# Design review: a minibinder for holo-[acyl-carrier-protein] synthase

The target was holo-[acyl-carrier-protein] synthase from Bacteria candidate phyla, an enzyme that attaches the phosphopantetheine arm to acyl carrier protein.

Target sequence: MNVSTGIDIIEVKRIKEKFSKDDNFMKLIFTPFEIEQVKDLEIKYIVLAGKWASKEAFSKAIGTGIGEELDWKDMEIRNDITGKPEIIVKESIVNKYKIKSLSLSISHVSEYAVASVVLLID

Starting binder, 64 residues: NIDEFLKELKKELYKEVKKMKTAEESDKFLDEQEEIVIKKNPEYEPKIKLFFFMAWVKFSRLFR

The site was mostly helical. It combined a hydrophobic surface (target F19, F25, L28, I29, W52 and W72) with basic residues (R14, K18, K21 and K60) and acidic ones (D8, E11 and E56). The starting binder met it with acidic side chains from helix 2, hydrophobic ones from helix 3, and arginines near the C terminus.

All structures and outcomes here came from a structure prediction model, and real binding may differ. Each round mutated the best design so far, called the reference, and was judged against it.

## 1. Position 57

Mutating V to Y at position 57 made the binder far less likely to bind, by the model. In the reference, this helix 3 valine rested against target W52 and W72. The variant could not be placed with confidence, so its contacts were unknown. Tyrosine was probably too large for a space that suited a compact, branched side chain.

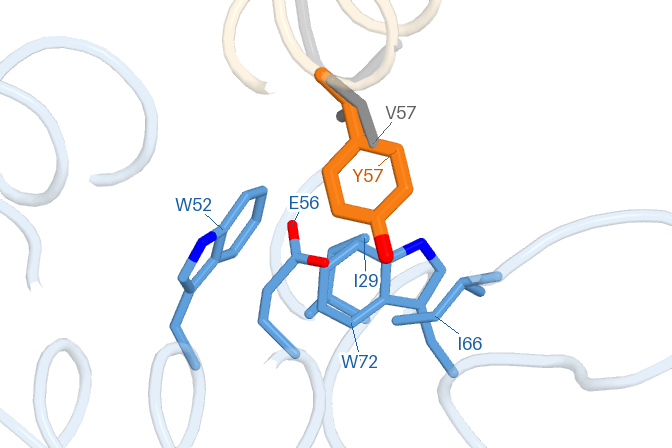
V to Y at position 57, overlaid on the reference pose, with the old side chain gray, the new one orange, and target I29, W52, E56, I66 and W72 blue. Here and below, any dashes link polar atoms that lie close in one sampled model; the text counts only contacts that most of the models share.

## 2. Positions 49 and 56

Together, K to I at position 49 and W to Y at position 56 were predicted to be strongly deleterious. Both lay in helix 3, where K49 had only grazed target F25 while W56 lay against target R14, K18 and W52. No reliable pose emerged. Losing the broad indole ring was a plausible cause, but this round could not separate the mutations.

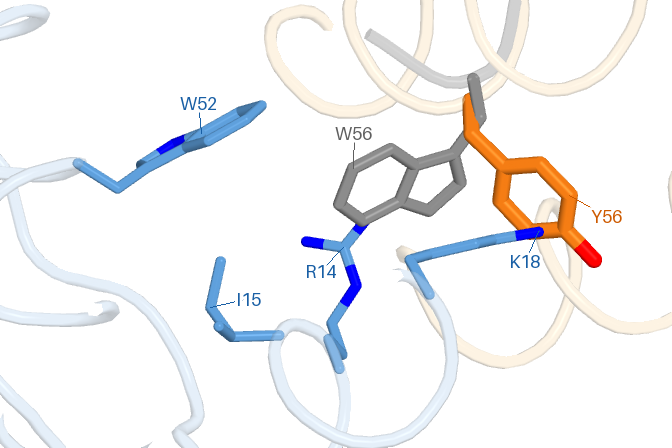
W to Y at position 56, overlaid on the reference pose beside target R14, I15, K18 and W52.

## 3. Positions 27 and 53

D to Y at position 27 with F to L at position 53 gave a much poorer predicted binder. D27 in helix 2 had formed a salt bridge with target R14, and F53 in helix 3 had nestled among target F19, F25, L28 and I29. The model found no convincing placement for the variant. The lost charge, the lost ring or both could have been responsible.

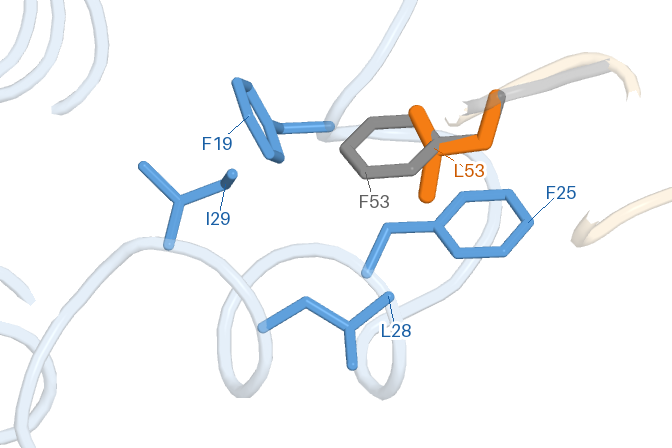
F to L at position 53, overlaid on the reference pose with target F19, F25, L28 and I29.

## 4. Position 60

S to D at position 60 was predicted to be beneficial, and the variant became the reference. The helix 3 serine had scarcely reached target R14 and W52, whereas aspartate formed a salt bridge with R14. Binder D31 and E34 also gained salt bridges to target K21. The benefit probably came from better charge pairing along this basic stretch of the target.

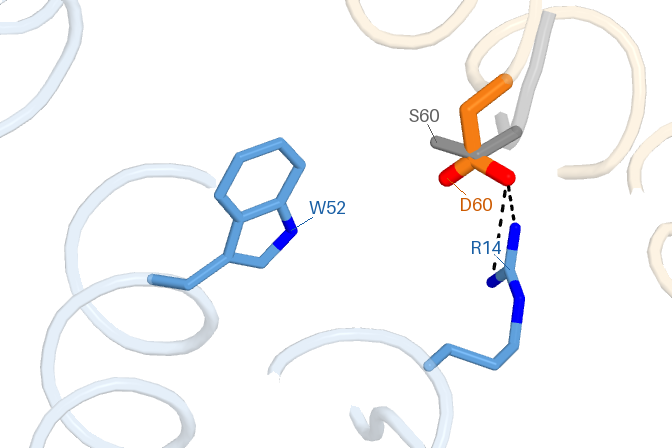
S to D at position 60, with target R14 and W52.

## 5. Positions 27 and 53

Combining D to E at position 27 with F to L at position 53 was predicted to be severely damaging. With no trustworthy pose, the fate of the salt bridge to target R14 and the packing around target F25 was unknown. Glutamate kept the negative charge, which cast suspicion on the leucine shared with round 3, although a longer acid might also have fitted poorly.

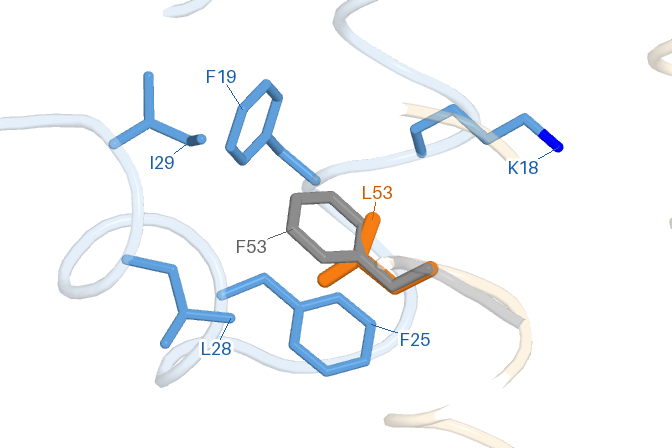
F to L at position 53, superimposed on the reference pose near target K18, F19, F25, L28 and I29.

## 6. Position 56

On its own, W to F at position 56 produced a far poorer predicted binder. The tryptophan had leaned on target K18 and W52, and the phenylalanine variant had no dependable placement. An aromatic ring alone was apparently insufficient. The larger indole may have been needed to reach both the lysine's aliphatic stem and the target tryptophan.

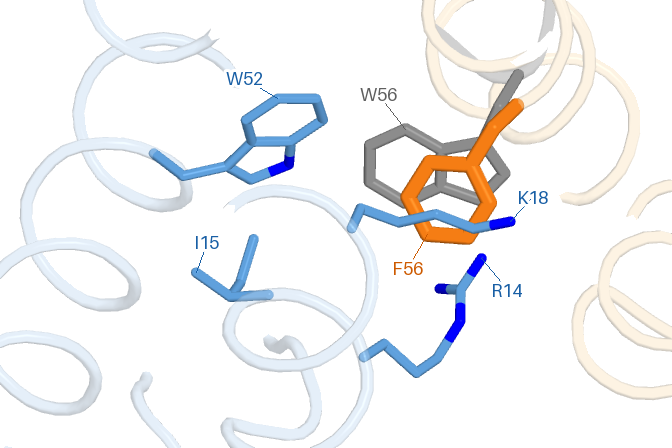
W to F at position 56, overlaid on the reference pose with target R14, I15, K18 and W52.

## 7. Position 64

With R to S at position 64, the design was more likely to bind, by the model, and became the reference. The C-terminal arginine had paired with target E56 but also sat near the positive charge of target K60. Serine only brushed target D8 and K60. Relief of repulsion may have outweighed both the lost salt bridge and a new approach of binder D60 to the similarly charged target E56.

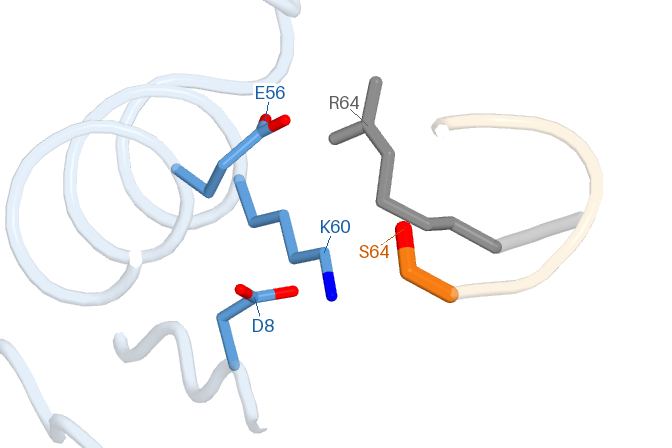
R to S at position 64, with target D8, E56 and K60.

## 8. Position 56

The mutation W to Q at position 56 was predicted to be deleterious. Tryptophan had covered target R14, K18 and W52, but glutamine made only glancing contact with R14, and the pose shifted. Binder P46 now met target L28, while binder K49 paired with target D22 and lay against F25. In exchange, binder A23 and D27 lost their contacts with target R14, and binder D31 lost its salt bridge to target K18. The indole therefore seemed to help hold the whole binder in register.

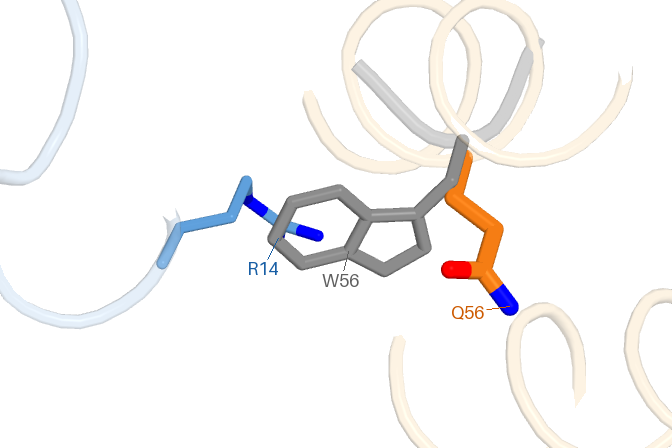
W to Q at position 56 near target R14, with the old binder overlaid on the new pose.

## 9. Position 1

N to S at position 1 was predicted to be neutral and was not carried forward. Neither side chain made lasting contact with the target, consistent with an N terminus indifferent to this small polar swap.

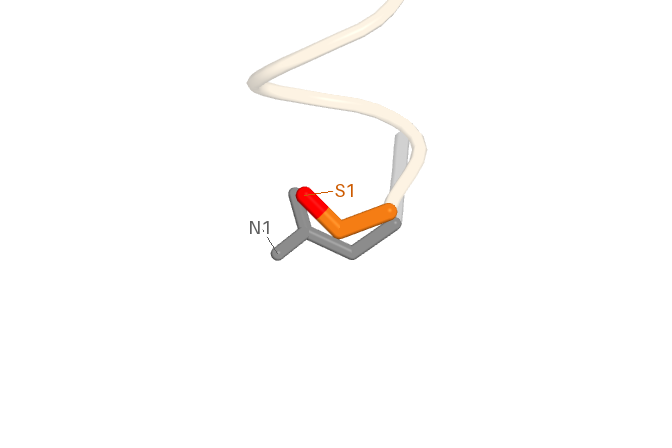
N to S at position 1, with no target residue close enough to draw.

## 10. Position 55

A to V at position 55 was predicted to be tolerated, without a gain, so the reference stood. Although in helix 3 beside binder W56, neither residue engaged the target. Successive helical side chains point about 100 degrees apart, so the neighbor of an interface residue can face elsewhere.

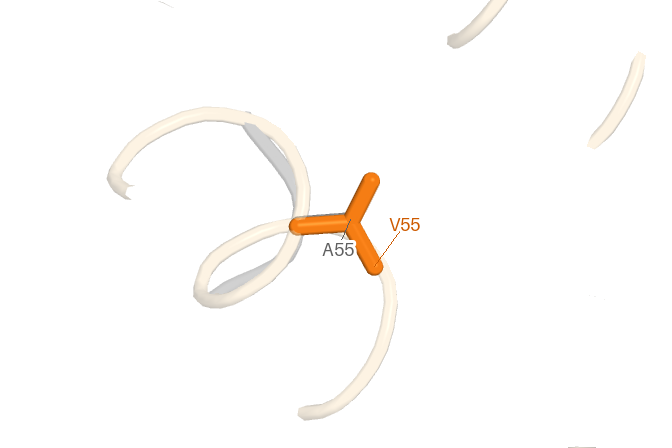
A to V at position 55, with no target residue within drawing range.

## 11. Position 53

Changing F to I at position 53 left the design much less likely to bind, by the model. Phenylalanine had contacted target K18, F19, F25, L28 and I29, whereas isoleucine retained only F25. The salt bridge from binder E34 to target K21 also disappeared. Hydrophobicity alone seemed inadequate, as the shorter, branched side chain did not span the patch that the flat ring had covered.

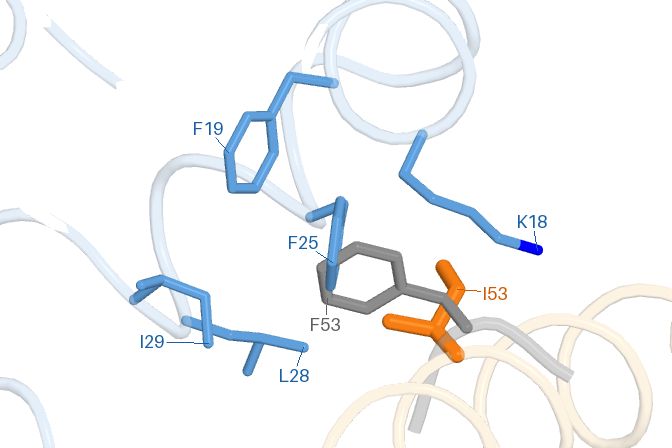
F to I at position 53, with target K18, F19, F25, L28 and I29.

## 12. Position 31

D to L at position 31 yielded a poorer predicted binder. From helix 2, the aspartate had bridged to target K18 and K21. Leucine made no persistent contact, and binder E34 lost its pairing with K21 as well. A nonpolar side chain presumably had nothing to offer the charged tips of these lysines.

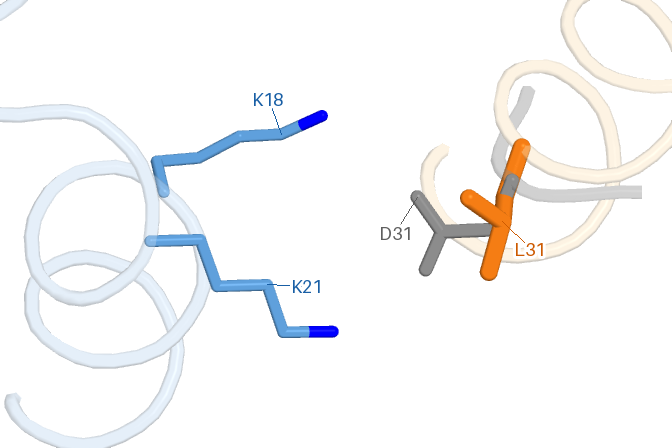
D to L at position 31, with target K18 and K21.

## 13. Positions 24 and 49

E to Q at position 24 plus K to R at position 49 was predicted to be advantageous, and both entered the reference. E24 in helix 2 had lacked a stable contact, while glutamine hydrogen-bonded to target E11. Position 49 skimmed target F25 before and after, and binder A23 lost its packing against target R14. An amide can donate a hydrogen bond to a carboxylate that glutamate would repel. That offered a plausible explanation, but neither mutation was tested alone.

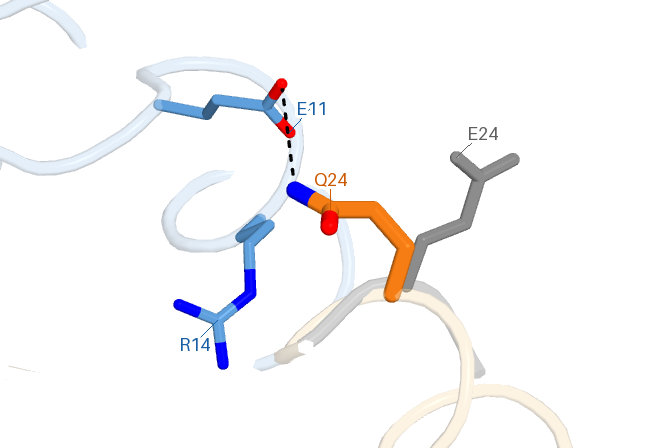
E to Q at position 24, with target E11 and R14.

## 14. Position 55

Repeated on the updated reference, A to V at position 55 was again predicted to be neutral and was not kept. As before, neither alanine nor valine held a contact with the target.

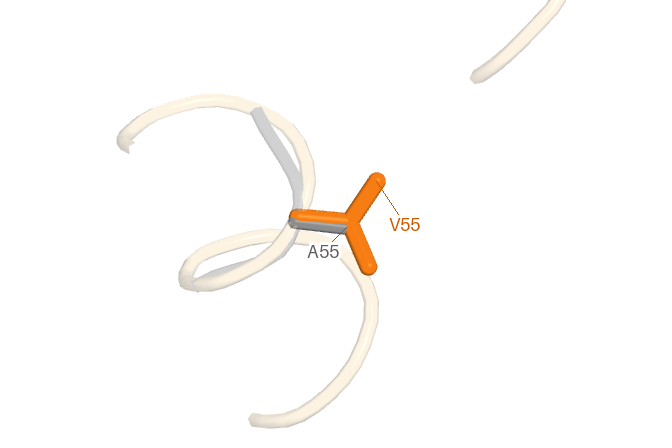
A to V at position 55, with no target residue near enough to show.

## 15. Positions 27 and 53

D to P at position 27 alongside F to L at position 53 was predicted to be highly deleterious. The model could not settle on a pose. Proline removed the charge that had paired with target R14 and may have disturbed helix 2, while leucine removed the ring from the patch around target F19 and F25. Every design carrying L53 fared badly in the predictions, but each also lacked D27, leaving the causes entangled.

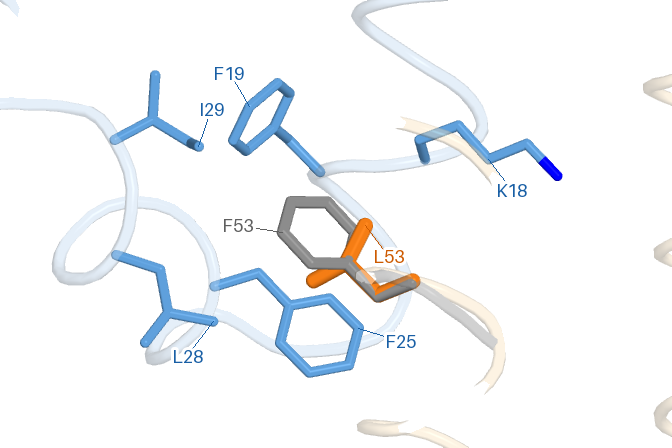
F to L at position 53, laid over the reference pose beside target K18, F19, F25, L28 and I29.

## 16. Position 5

After F to Y at position 5, the design was about as likely to bind, by the model, and the reference was unchanged. This helix 1 position had no sustained target contact with either ring, so the added hydroxyl apparently contributed nothing to the interface.

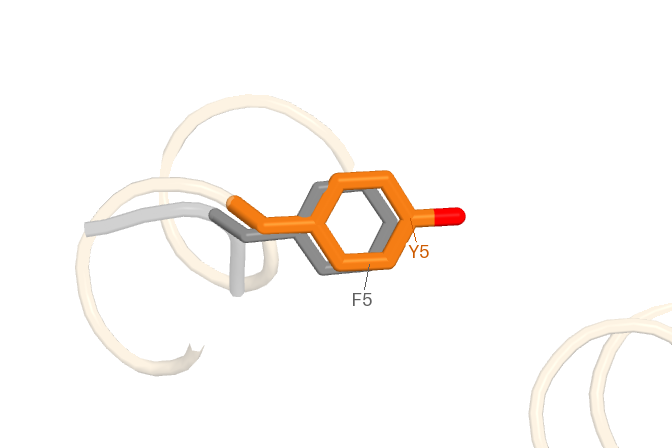
F to Y at position 5, with no target residue close enough to appear.

## 17. Position 31

D to Y at position 31 was predicted to be damaging. The salt bridges to target K18 and K21 vanished, tyrosine found no regular partner, and binder E34 again parted from K21. The resemblance to round 12 suggested that negative charge mattered here and that a polar hydroxyl could not replace it.

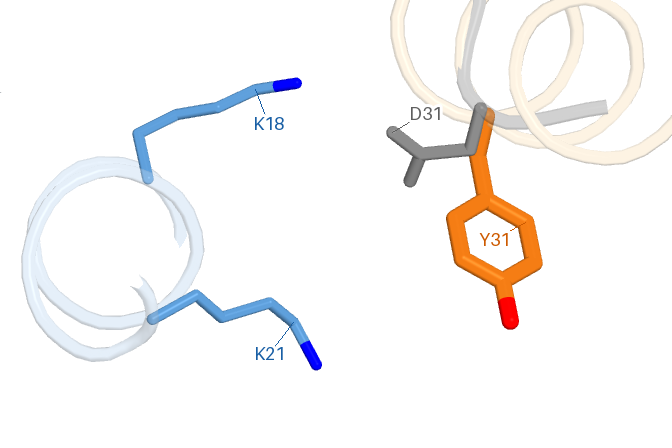
D to Y at position 31, with target K18 and K21.

## 18. Positions 50 and 53

Pairing L to I at position 50 with F to W at position 53 made a much poorer predicted binder. In helix 3, L50 had rested on target F25, which isoleucine hardly reached. W53 kept the phenylalanine's contacts with target K18, F19, F25, L28 and I29, although binder E34 lost its salt bridge to target K21. These modest changes did not fully explain so large a drop, and neither mutation could be singled out.

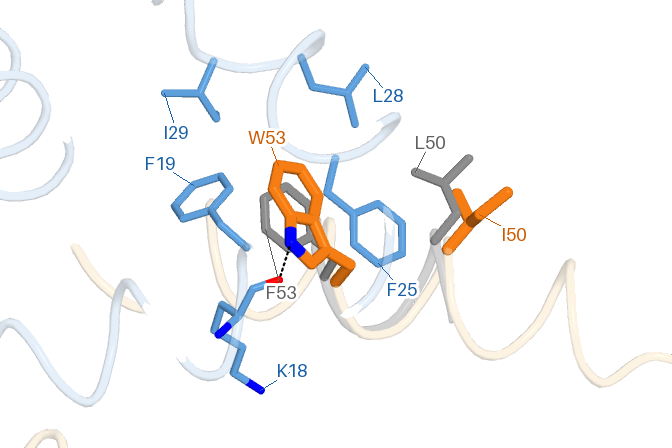
F to W at position 53 and L to I at position 50, with target K18, F19, F25, L28 and I29.

## 19. Positions 61 and 64

R to L at position 61 and S to D at position 64 were jointly predicted to be very damaging. R61 in helix 3 had formed a salt bridge with target E56 and lain against target G65, whereas leucine merely grazed E56. D64 touched target K60 lightly, without a salt bridge. Losing the arginine's interactions was a likely cause, though the added acid could have contributed.

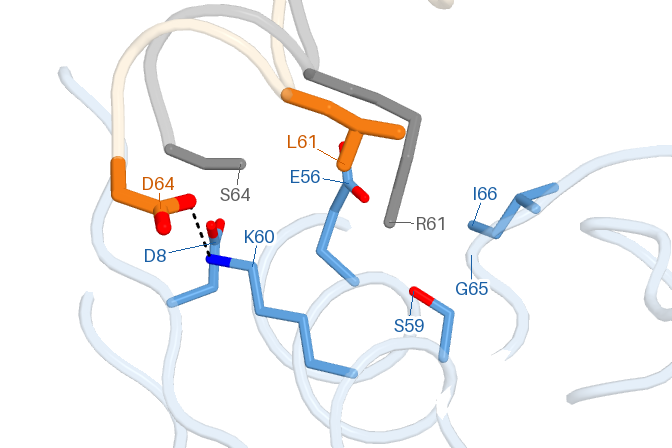
R to L at position 61 and S to D at position 64, with target D8, E56, S59, K60, G65 and I66.

## The final design

The best design was the reference established in round 13, a far better predicted binder than the start, with a confidently modelled interface. It carried E to Q at position 24, K to R at position 49, S to D at position 60 and R to S at position 64.

Final sequence: NIDEFLKELKKELYKEVKKMKTAQESDKFLDEQEEIVIKKNPEYEPKIRLFFFMAWVKFDRLFS

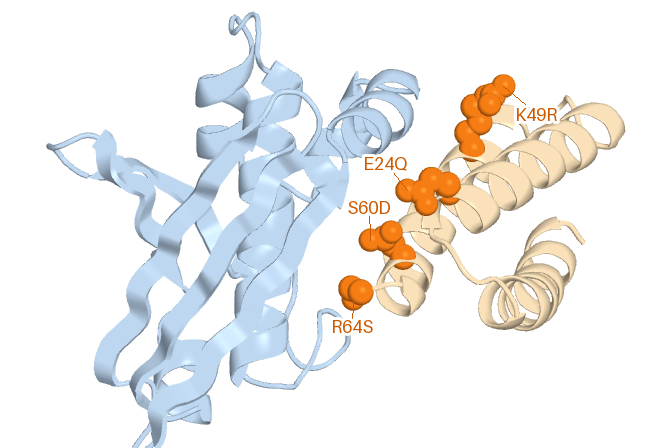
The whole final complex, with the target pale blue, the binder pale orange and side chains that differ from the start as orange spheres.

## What this target wants from a binder

The predictions favored a closely fitted hydrophobic face on binder helix 3: phenylalanine at 53 for target F19, F25, L28 and I29, tryptophan at 56 for target K18 and W52, and a compact valine at 57 for target I29, W52 and W72. Binder L50 extended this face onto target F25. Isoleucine at 53, phenylalanine or glutamine at 56, and tyrosine at 57 were each disfavored alone. Leucine or tryptophan at 53 and tyrosine at 56 also looked risky, though they were tested only in pairs.

Around that face, the predictions favored complementary charges. Aspartates at binder 27 and 60 paired with target R14, acids at 31 and 34 served the target's K18 and K21 patch, and arginine at 61 met target E56. The evidence was cleanest for adding the acid at 60 and for avoiding bulky, uncharged residues at 31. Serine was preferred to arginine at 64, near target K60, and glutamine at 24 appeared to suit target E11, although its predicted benefit was inseparable from that of binder R49. Conservative mutations at binder positions 1, 5 and 55, which lacked lasting target contacts, offered no predicted gain.